Q: How does an antibody grip a site that mixes exposed backbone and greasy side chains with closely spaced positive and negative charges? The target is a DUF982 domain-containing protein from Labrys.

Target: MMTHPFVGAVLFARGMGVASHVGNTEAALYYLENKWPDRKGTRHDRARRICKRTIAGEATIQEARDAFVQALAEAQFDLLDTTSSQNPRRRPRNH

Starting Fv: VH: QVQLQQSGAELVKPGASVKLSCKASGYTSTRYGLQWVKQRPGQGLEWIGEIEIGNGDTNYNQKFKGKATLTVDTSSSTAYMQLSSLTSEDSAVYYCANFTTRNAYWGQGTTLTVSS VL: DVVMTQTPLSLPVSLGDQASISCRSSQSPVSPRLSLYLHWYLQKPGQSPKLLIYKLSNRASGVPDRFSGSGSGTDFTLKISRVEAEDLGVYFCSQTFINTLTFGGGTKLEIK

A: It needs hydrogen-bond partners, nonpolar packing and complementary charges, each in the proper place. Nothing here is measured: every structure and outcome is a computed prediction. Numbering is sequential along each chain. Antibody residues carry VH or VL, and unlabelled residues are the target's.

Q: True or false: in the first round, VH p.Arg31Tyr with VH p.Glu52Leu would cost some binding.

A: False; predicted binding is retained. In CDR-H1, VH Arg31 makes a backbone hydrogen bond to Arg14, whereas tyrosine rests against Arg14, Lys35, Trp36, Pro37 and Phe77. In CDR-H2, leucine reaches Lys35 where glutamate has no steady partner. The extra packing brings no net benefit, so the starting design remains the incumbent, the best so far.

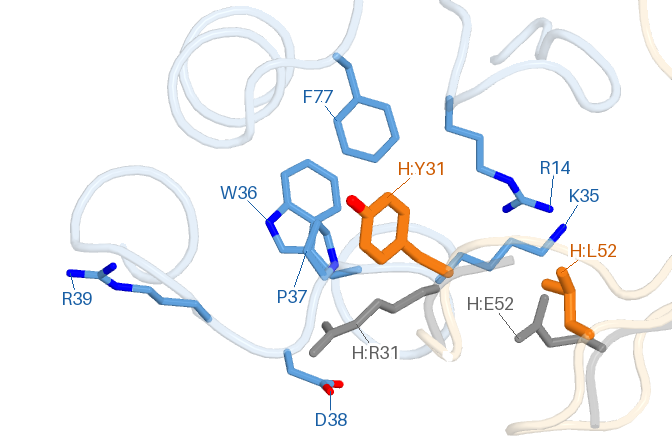
VH p.Arg31Tyr and VH p.Glu52Leu near Arg14, Lys35 to Arg39 and Phe77, with old side chains gray, new ones orange and target residues blue. Throughout, dashed lines are the polar contacts of just the one model drawn; only those that persist from model to model count as bonds in the text.

Q: Does VH p.Thr100Asp with VL p.Ile98Leu weaken binding?

A: No, modelled binding looks unaffected, and the incumbent stays. VH position 100, in CDR-H3, bonds to Met16 backbone to backbone, which aspartate also manages. In CDR-L3, leucine trades isoleucine's contact with Ala19 for Ser20 and His21, apparently an even exchange.

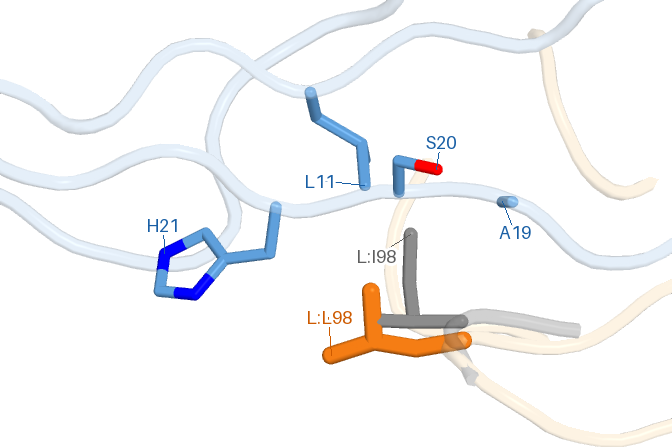
VL p.Ile98Leu beside Leu11, Ala19, Ser20 and His21.

Q: Tell me whether VH p.Thr30Arg affects binding.

A: It seems to: predicted binding improves, and this becomes the incumbent. Threonine only grazes the target, while the longer, positive arginine forms a salt bridge with Asp38, the likely source of the gain. Nearby, VH Arg31 picks up Ala75 and Phe77, and VH Glu50 pairs with Arg14.

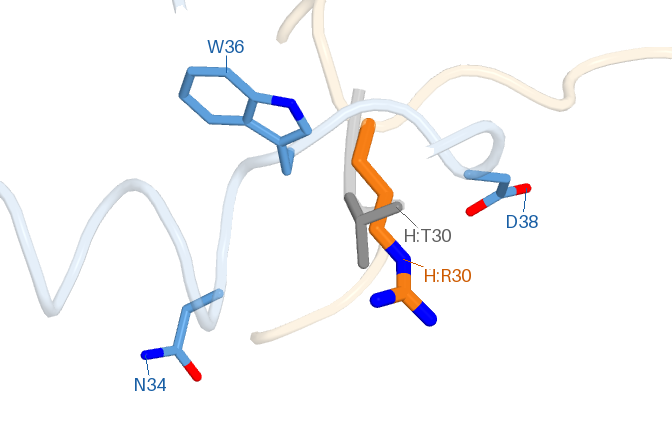
VH p.Thr30Arg with Asn34, Trp36 and Asp38.

Q: Relative to the incumbent, would VL p.Arg33Tyr with VL p.Asn99Met be expected to raise or lower binding?

A: Lower it, most likely, so neither is kept. In CDR-L1, tyrosine preserves arginine's packing against Leu80 but drops its hydrogen bond to the Leu79 backbone. Methionine maintains the main-chain bond from VL position 99 to Ala19. The recently gained VH Arg31 and VH Glu50 contacts also disappear.

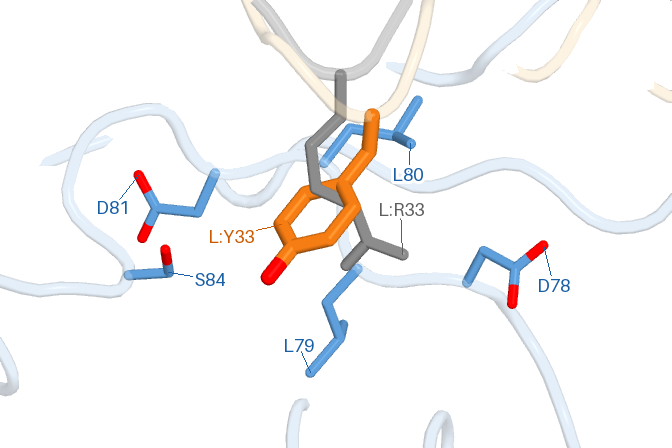
VL p.Arg33Tyr near Asp78 to Asp81 and Ser84.

Q: Verdict on VH p.Ala104Leu with VL p.Arg33Tyr?

A: Detrimental, by prediction, and the incumbent stands. Leucine in CDR-H3 presses on Met16, which alanine hardly reaches. Tyrosine spreads over Leu80, Asp81 and Thr82 but again lacks the Leu79 bond, and VH Arg30 loses its salt bridge. Two losses sharing this tyrosine suggest that the arginine's hydrogen bond matters, though neither round isolates it.

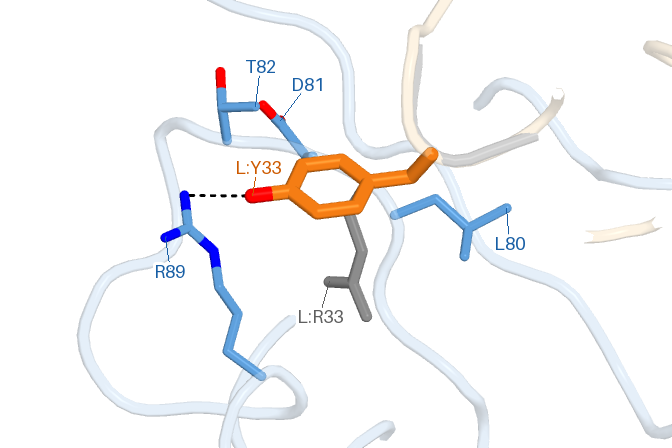
VL p.Arg33Tyr with Leu80, Asp81, Thr82 and Arg89, the old binder laid onto the new pose.

Q: True or false: with VH p.Asn103Tyr and VL p.Ile98His, the antibody no longer binds as well as the incumbent.

A: True, it is predicted to bind far less well, and both are dropped. Beforehand, VH Asn103 in CDR-H3 brushes Met16 and VL Ile98 lies against Ala19. Afterwards the complex cannot be placed reliably, so no new contacts can explain the loss or assign it to either substitution.

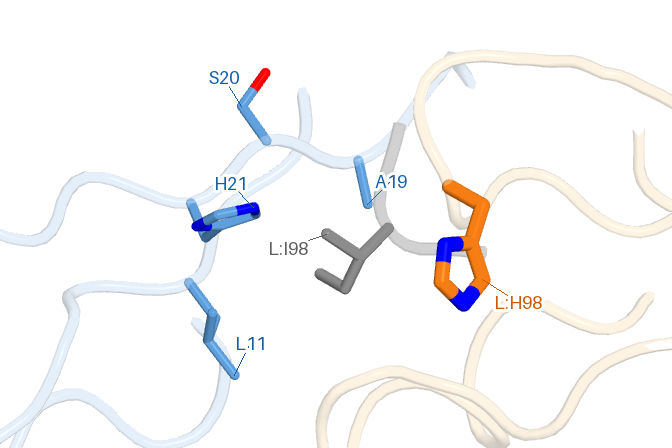
VL p.Ile98His with Leu11, Ala19, Ser20 and His21.

Q: True or false: VH p.Arg31Glu with VH p.Gly33Pro would cost some binding.

A: False; it gains predicted binding, and both enter the incumbent. VH Arg31 contacts Pro37, Phe77 and the Ala75 backbone. Glutamate instead forms a salt bridge with Arg39, while its backbone bonds to Arg14. Proline leans on Arg14, which glycine scarcely meets, and may stiffen CDR-H1. Opposite charges on VH Arg30 and VH Glu31 now match Asp38 and Arg39, an appealing explanation, although proline may share the credit.

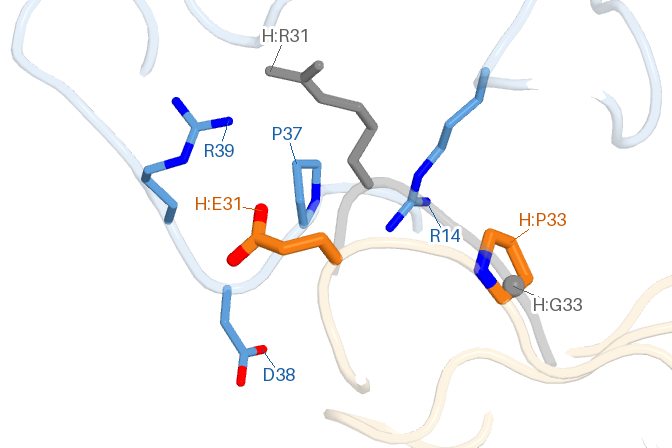
VH p.Arg31Glu and VH p.Gly33Pro with Arg14, Pro37, Asp38 and Arg39, the old binder laid onto the new pose.

Q: Does VH p.Glu52Thr with VL p.Leu101Ile weaken binding?

A: No, it strengthens it in the model, and both are carried forward. VH Glu52 by now has a salt bridge with Arg14, which threonine gives up, only skimming Asn34 to Trp36. In CDR-L3, isoleucine covers Gly17 and Val18, where leucine touches only Gly17. VH Glu31 adds contacts with Pro37 and the Asp38 backbone, and VH Tyr27 meets Arg39. Perhaps a smaller residue lets CDR-H1 settle closer, but the two effects cannot be separated.

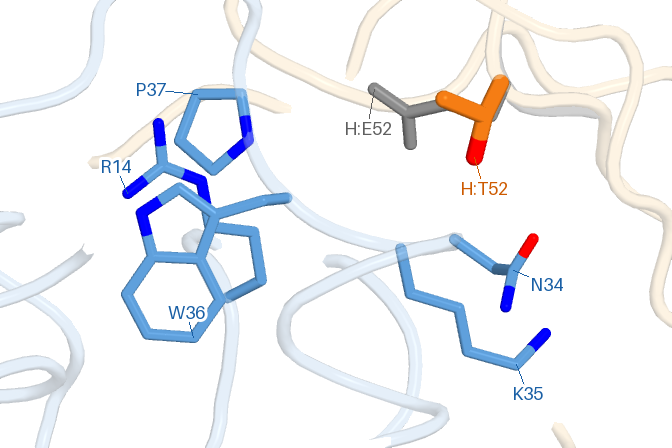
VH p.Glu52Thr near Arg14 and Asn34 to Pro37.

Q: Tell me whether VH p.Asn59Phe with VL p.Ile101Thr affects binding.

A: It seems to: computed binding weakens, so the incumbent holds. Phenylalanine in CDR-H2 packs against Val18, which asparagine only grazes. Threonine, smaller and more polar than isoleucine, largely lets go of Gly17 and Val18, and CDR-H1 loses some hold on Asp38 and Arg39. This strand plausibly prefers a nonpolar partner at VL position 101, though phenylalanine could also be responsible.

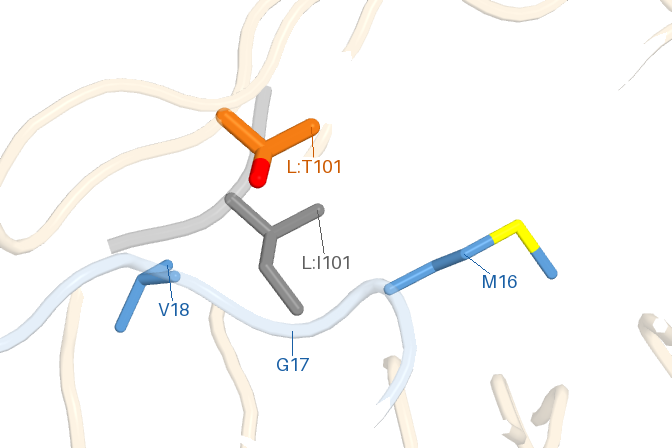
VL p.Ile101Thr beside Met16, Gly17 and Val18.

Q: Would VH p.Asn55Glu with VL p.Phe97Val be expected to raise or lower binding?

A: Neither; it would likely leave binding unchanged, and the incumbent stays. In CDR-H2, glutamate exchanges asparagine's hydrogen bond to the Asn34 backbone for a salt bridge with Lys40. VL position 97 holds Ala19 through its main chain, and valine does that as phenylalanine does.

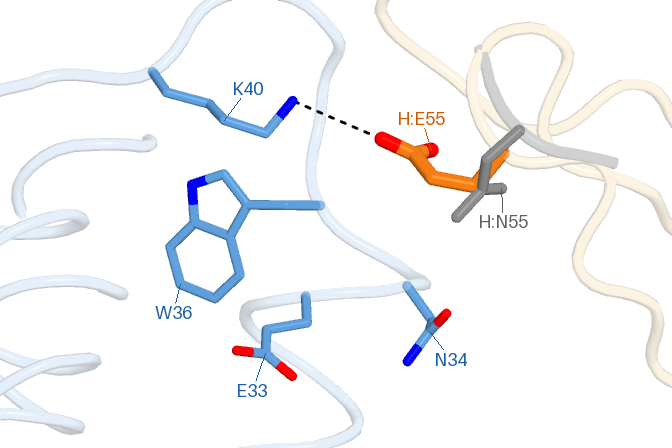
VH p.Asn55Glu with Glu33, Asn34, Trp36 and Lys40.

Q: Verdict on VH p.Gly54Phe with VH p.Phe99Tyr?

A: Detrimental in the prediction, and neither is kept. Replacing glycine in CDR-H2 puts a ring against Pro37 and Asp38, while VH Arg30 and VH Glu31 lose packing on those same residues, which suggests crowding. In CDR-H3, tyrosine still touches Met16 but lacks the backbone bond that phenylalanine makes there. Either could account for the loss.

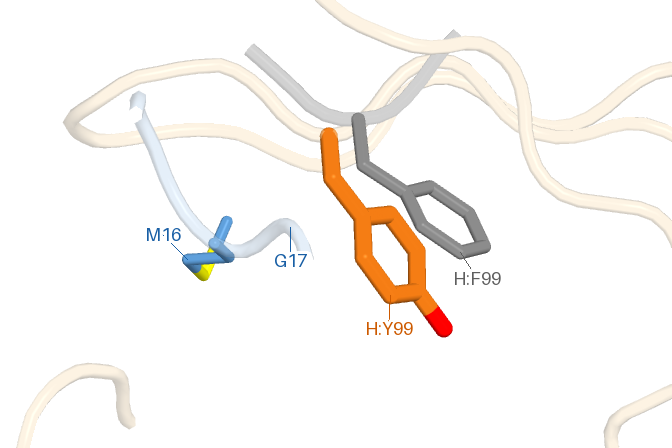
VH p.Phe99Tyr beside Met16 and Gly17.

Q: True or false: with VH p.Tyr27Ile, the antibody no longer binds as well as the incumbent.

A: False; it is predicted to bind just as well, and the incumbent is unchanged. This CDR-H1 tyrosine lies against Arg39, whereas isoleucine finds no lasting contact. The ring's packing therefore seems dispensable.

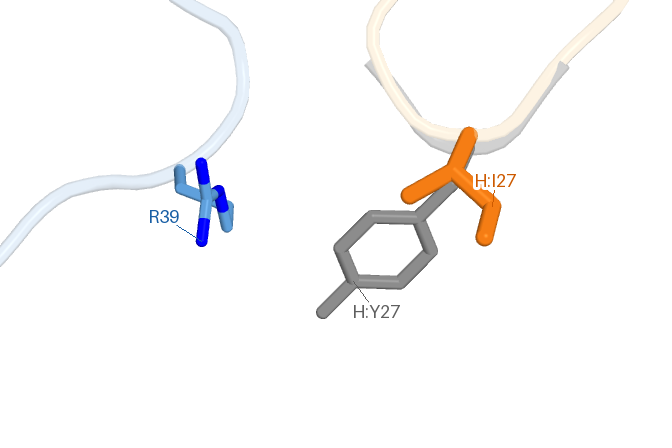
VH p.Tyr27Ile near Arg39.

Q: True or false: VH p.Glu31Tyr with VL p.Asn99Gly would cost some binding.

A: True, much predicted binding is lost, and both are discarded. Tyrosine contacts Arg14, Pro37 and Ala75 but forfeits glutamate's salt bridge with Arg39 and its bonds to the Asp38 and Arg39 backbone. Glycine loses the main-chain bond to Ala19, perhaps by making CDR-L3 too flexible. Two anchors go together, so the cost cannot be divided.

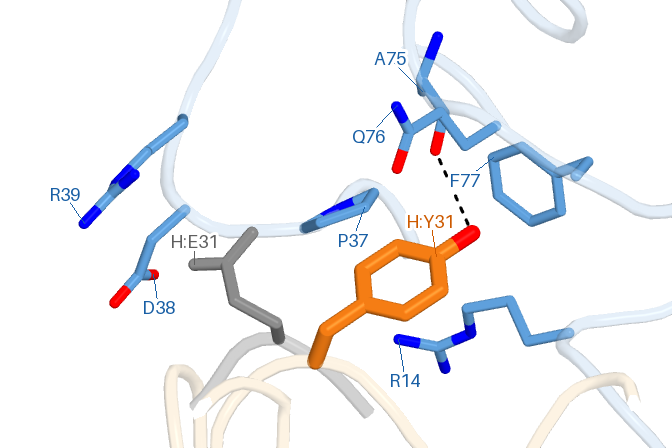
VH p.Glu31Tyr with Arg14, Pro37 to Arg39 and Ala75 to Phe77.

Q: Does VL p.Tyr54Leu weaken binding?

A: No, predicted binding looks unaffected, and the incumbent remains. This framework position packs against Met16 with either residue, so nonpolar bulk appears sufficient without a ring. VL Thr96 loses its hydrogen bond to the Met16 backbone at no evident cost.

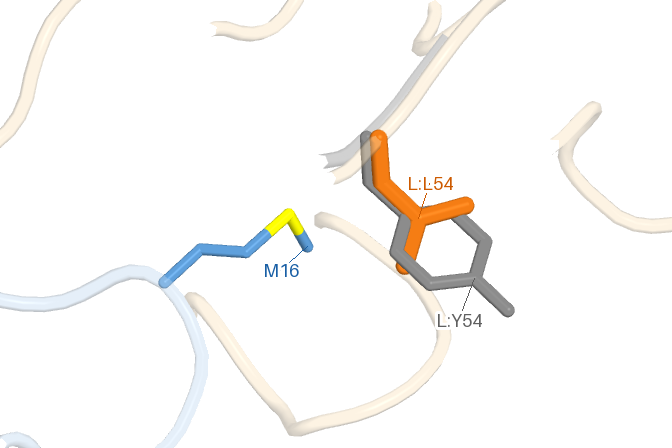
VL p.Tyr54Leu beside Met16.

Q: Tell me whether VH p.Pro33Leu with VL p.Phe97Ile affects binding.

A: It seems to: modelled binding weakens sharply, and neither is kept. Leucine presses on Arg14, which proline now only brushes, and VH Glu31 loses hydrogen bonds to Arg14 and Arg39. Isoleucine retains the main-chain bond to Ala19. Since valine is tolerated at VL position 97, a disturbed CDR-H1 is the likelier cause, though that is an inference.

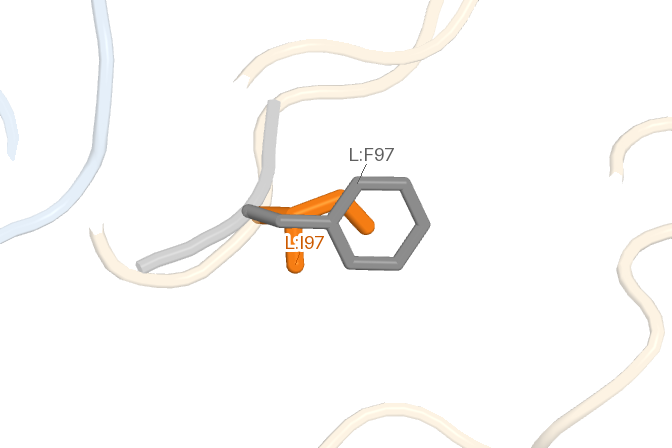
VL p.Phe97Ile, with no target residue close enough to be drawn.

Q: Which design is best overall?

A: The incumbent from round eight, predicted to bind far better than the start, with a confidently modelled interface. It carries VH p.Thr30Arg, VH p.Arg31Glu, VH p.Gly33Pro, VH p.Glu52Thr and VL p.Leu101Ile.

Final Fv: VH: QVQLQQSGAELVKPGASVKLSCKASGYTSREYPLQWVKQRPGQGLEWIGEITIGNGDTNYNQKFKGKATLTVDTSSSTAYMQLSSLTSEDSAVYYCANFTTRNAYWGQGTTLTVSS VL: DVVMTQTPLSLPVSLGDQASISCRSSQSPVSPRLSLYLHWYLQKPGQSPKLLIYKLSNRASGVPDRFSGSGSGTDFTLKISRVEAEDLGVYFCSQTFINTITFGGGTKLEIK

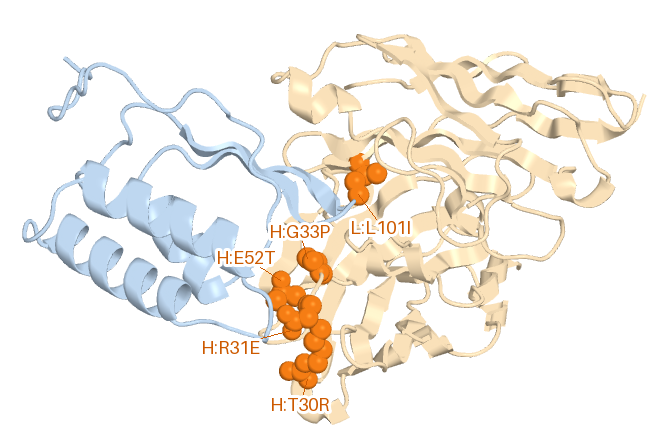
The whole final complex, target pale blue and binder pale orange, with side chains that differ from the start as orange spheres.

Q: What does this target want from a binder?

A: The predictions favor matched charges on its Asp38–Arg39 loop: arginine at VH 30, the one gain traced to a single substitution, and glutamate at VH 31. Compact residues accompany them, proline at VH 33, threonine at VH 52 and glycine at VH 54.

Along Met16 to Ala19, they favor main-chain hydrogen bonds from VH 99, VH 100, VL 97 and VL 99, with nonpolar cover from VH Phe99, VL Ile101 and tyrosine or leucine at VL 54. At the edges, VH Asp57 pairs with Lys35, VL Lys55 with Asp78, and VL Arg33 with the Leu79 backbone, though the first two go untested.

They disfavor designs that trade these polar anchors for rings, add bulk at VH 33 or VH 54, put glycine at VL 99 or threonine at VL 101, or combine VH Tyr103 with VL His98. All those warnings come from paired substitutions, and more contact alone does not reliably improve predicted binding.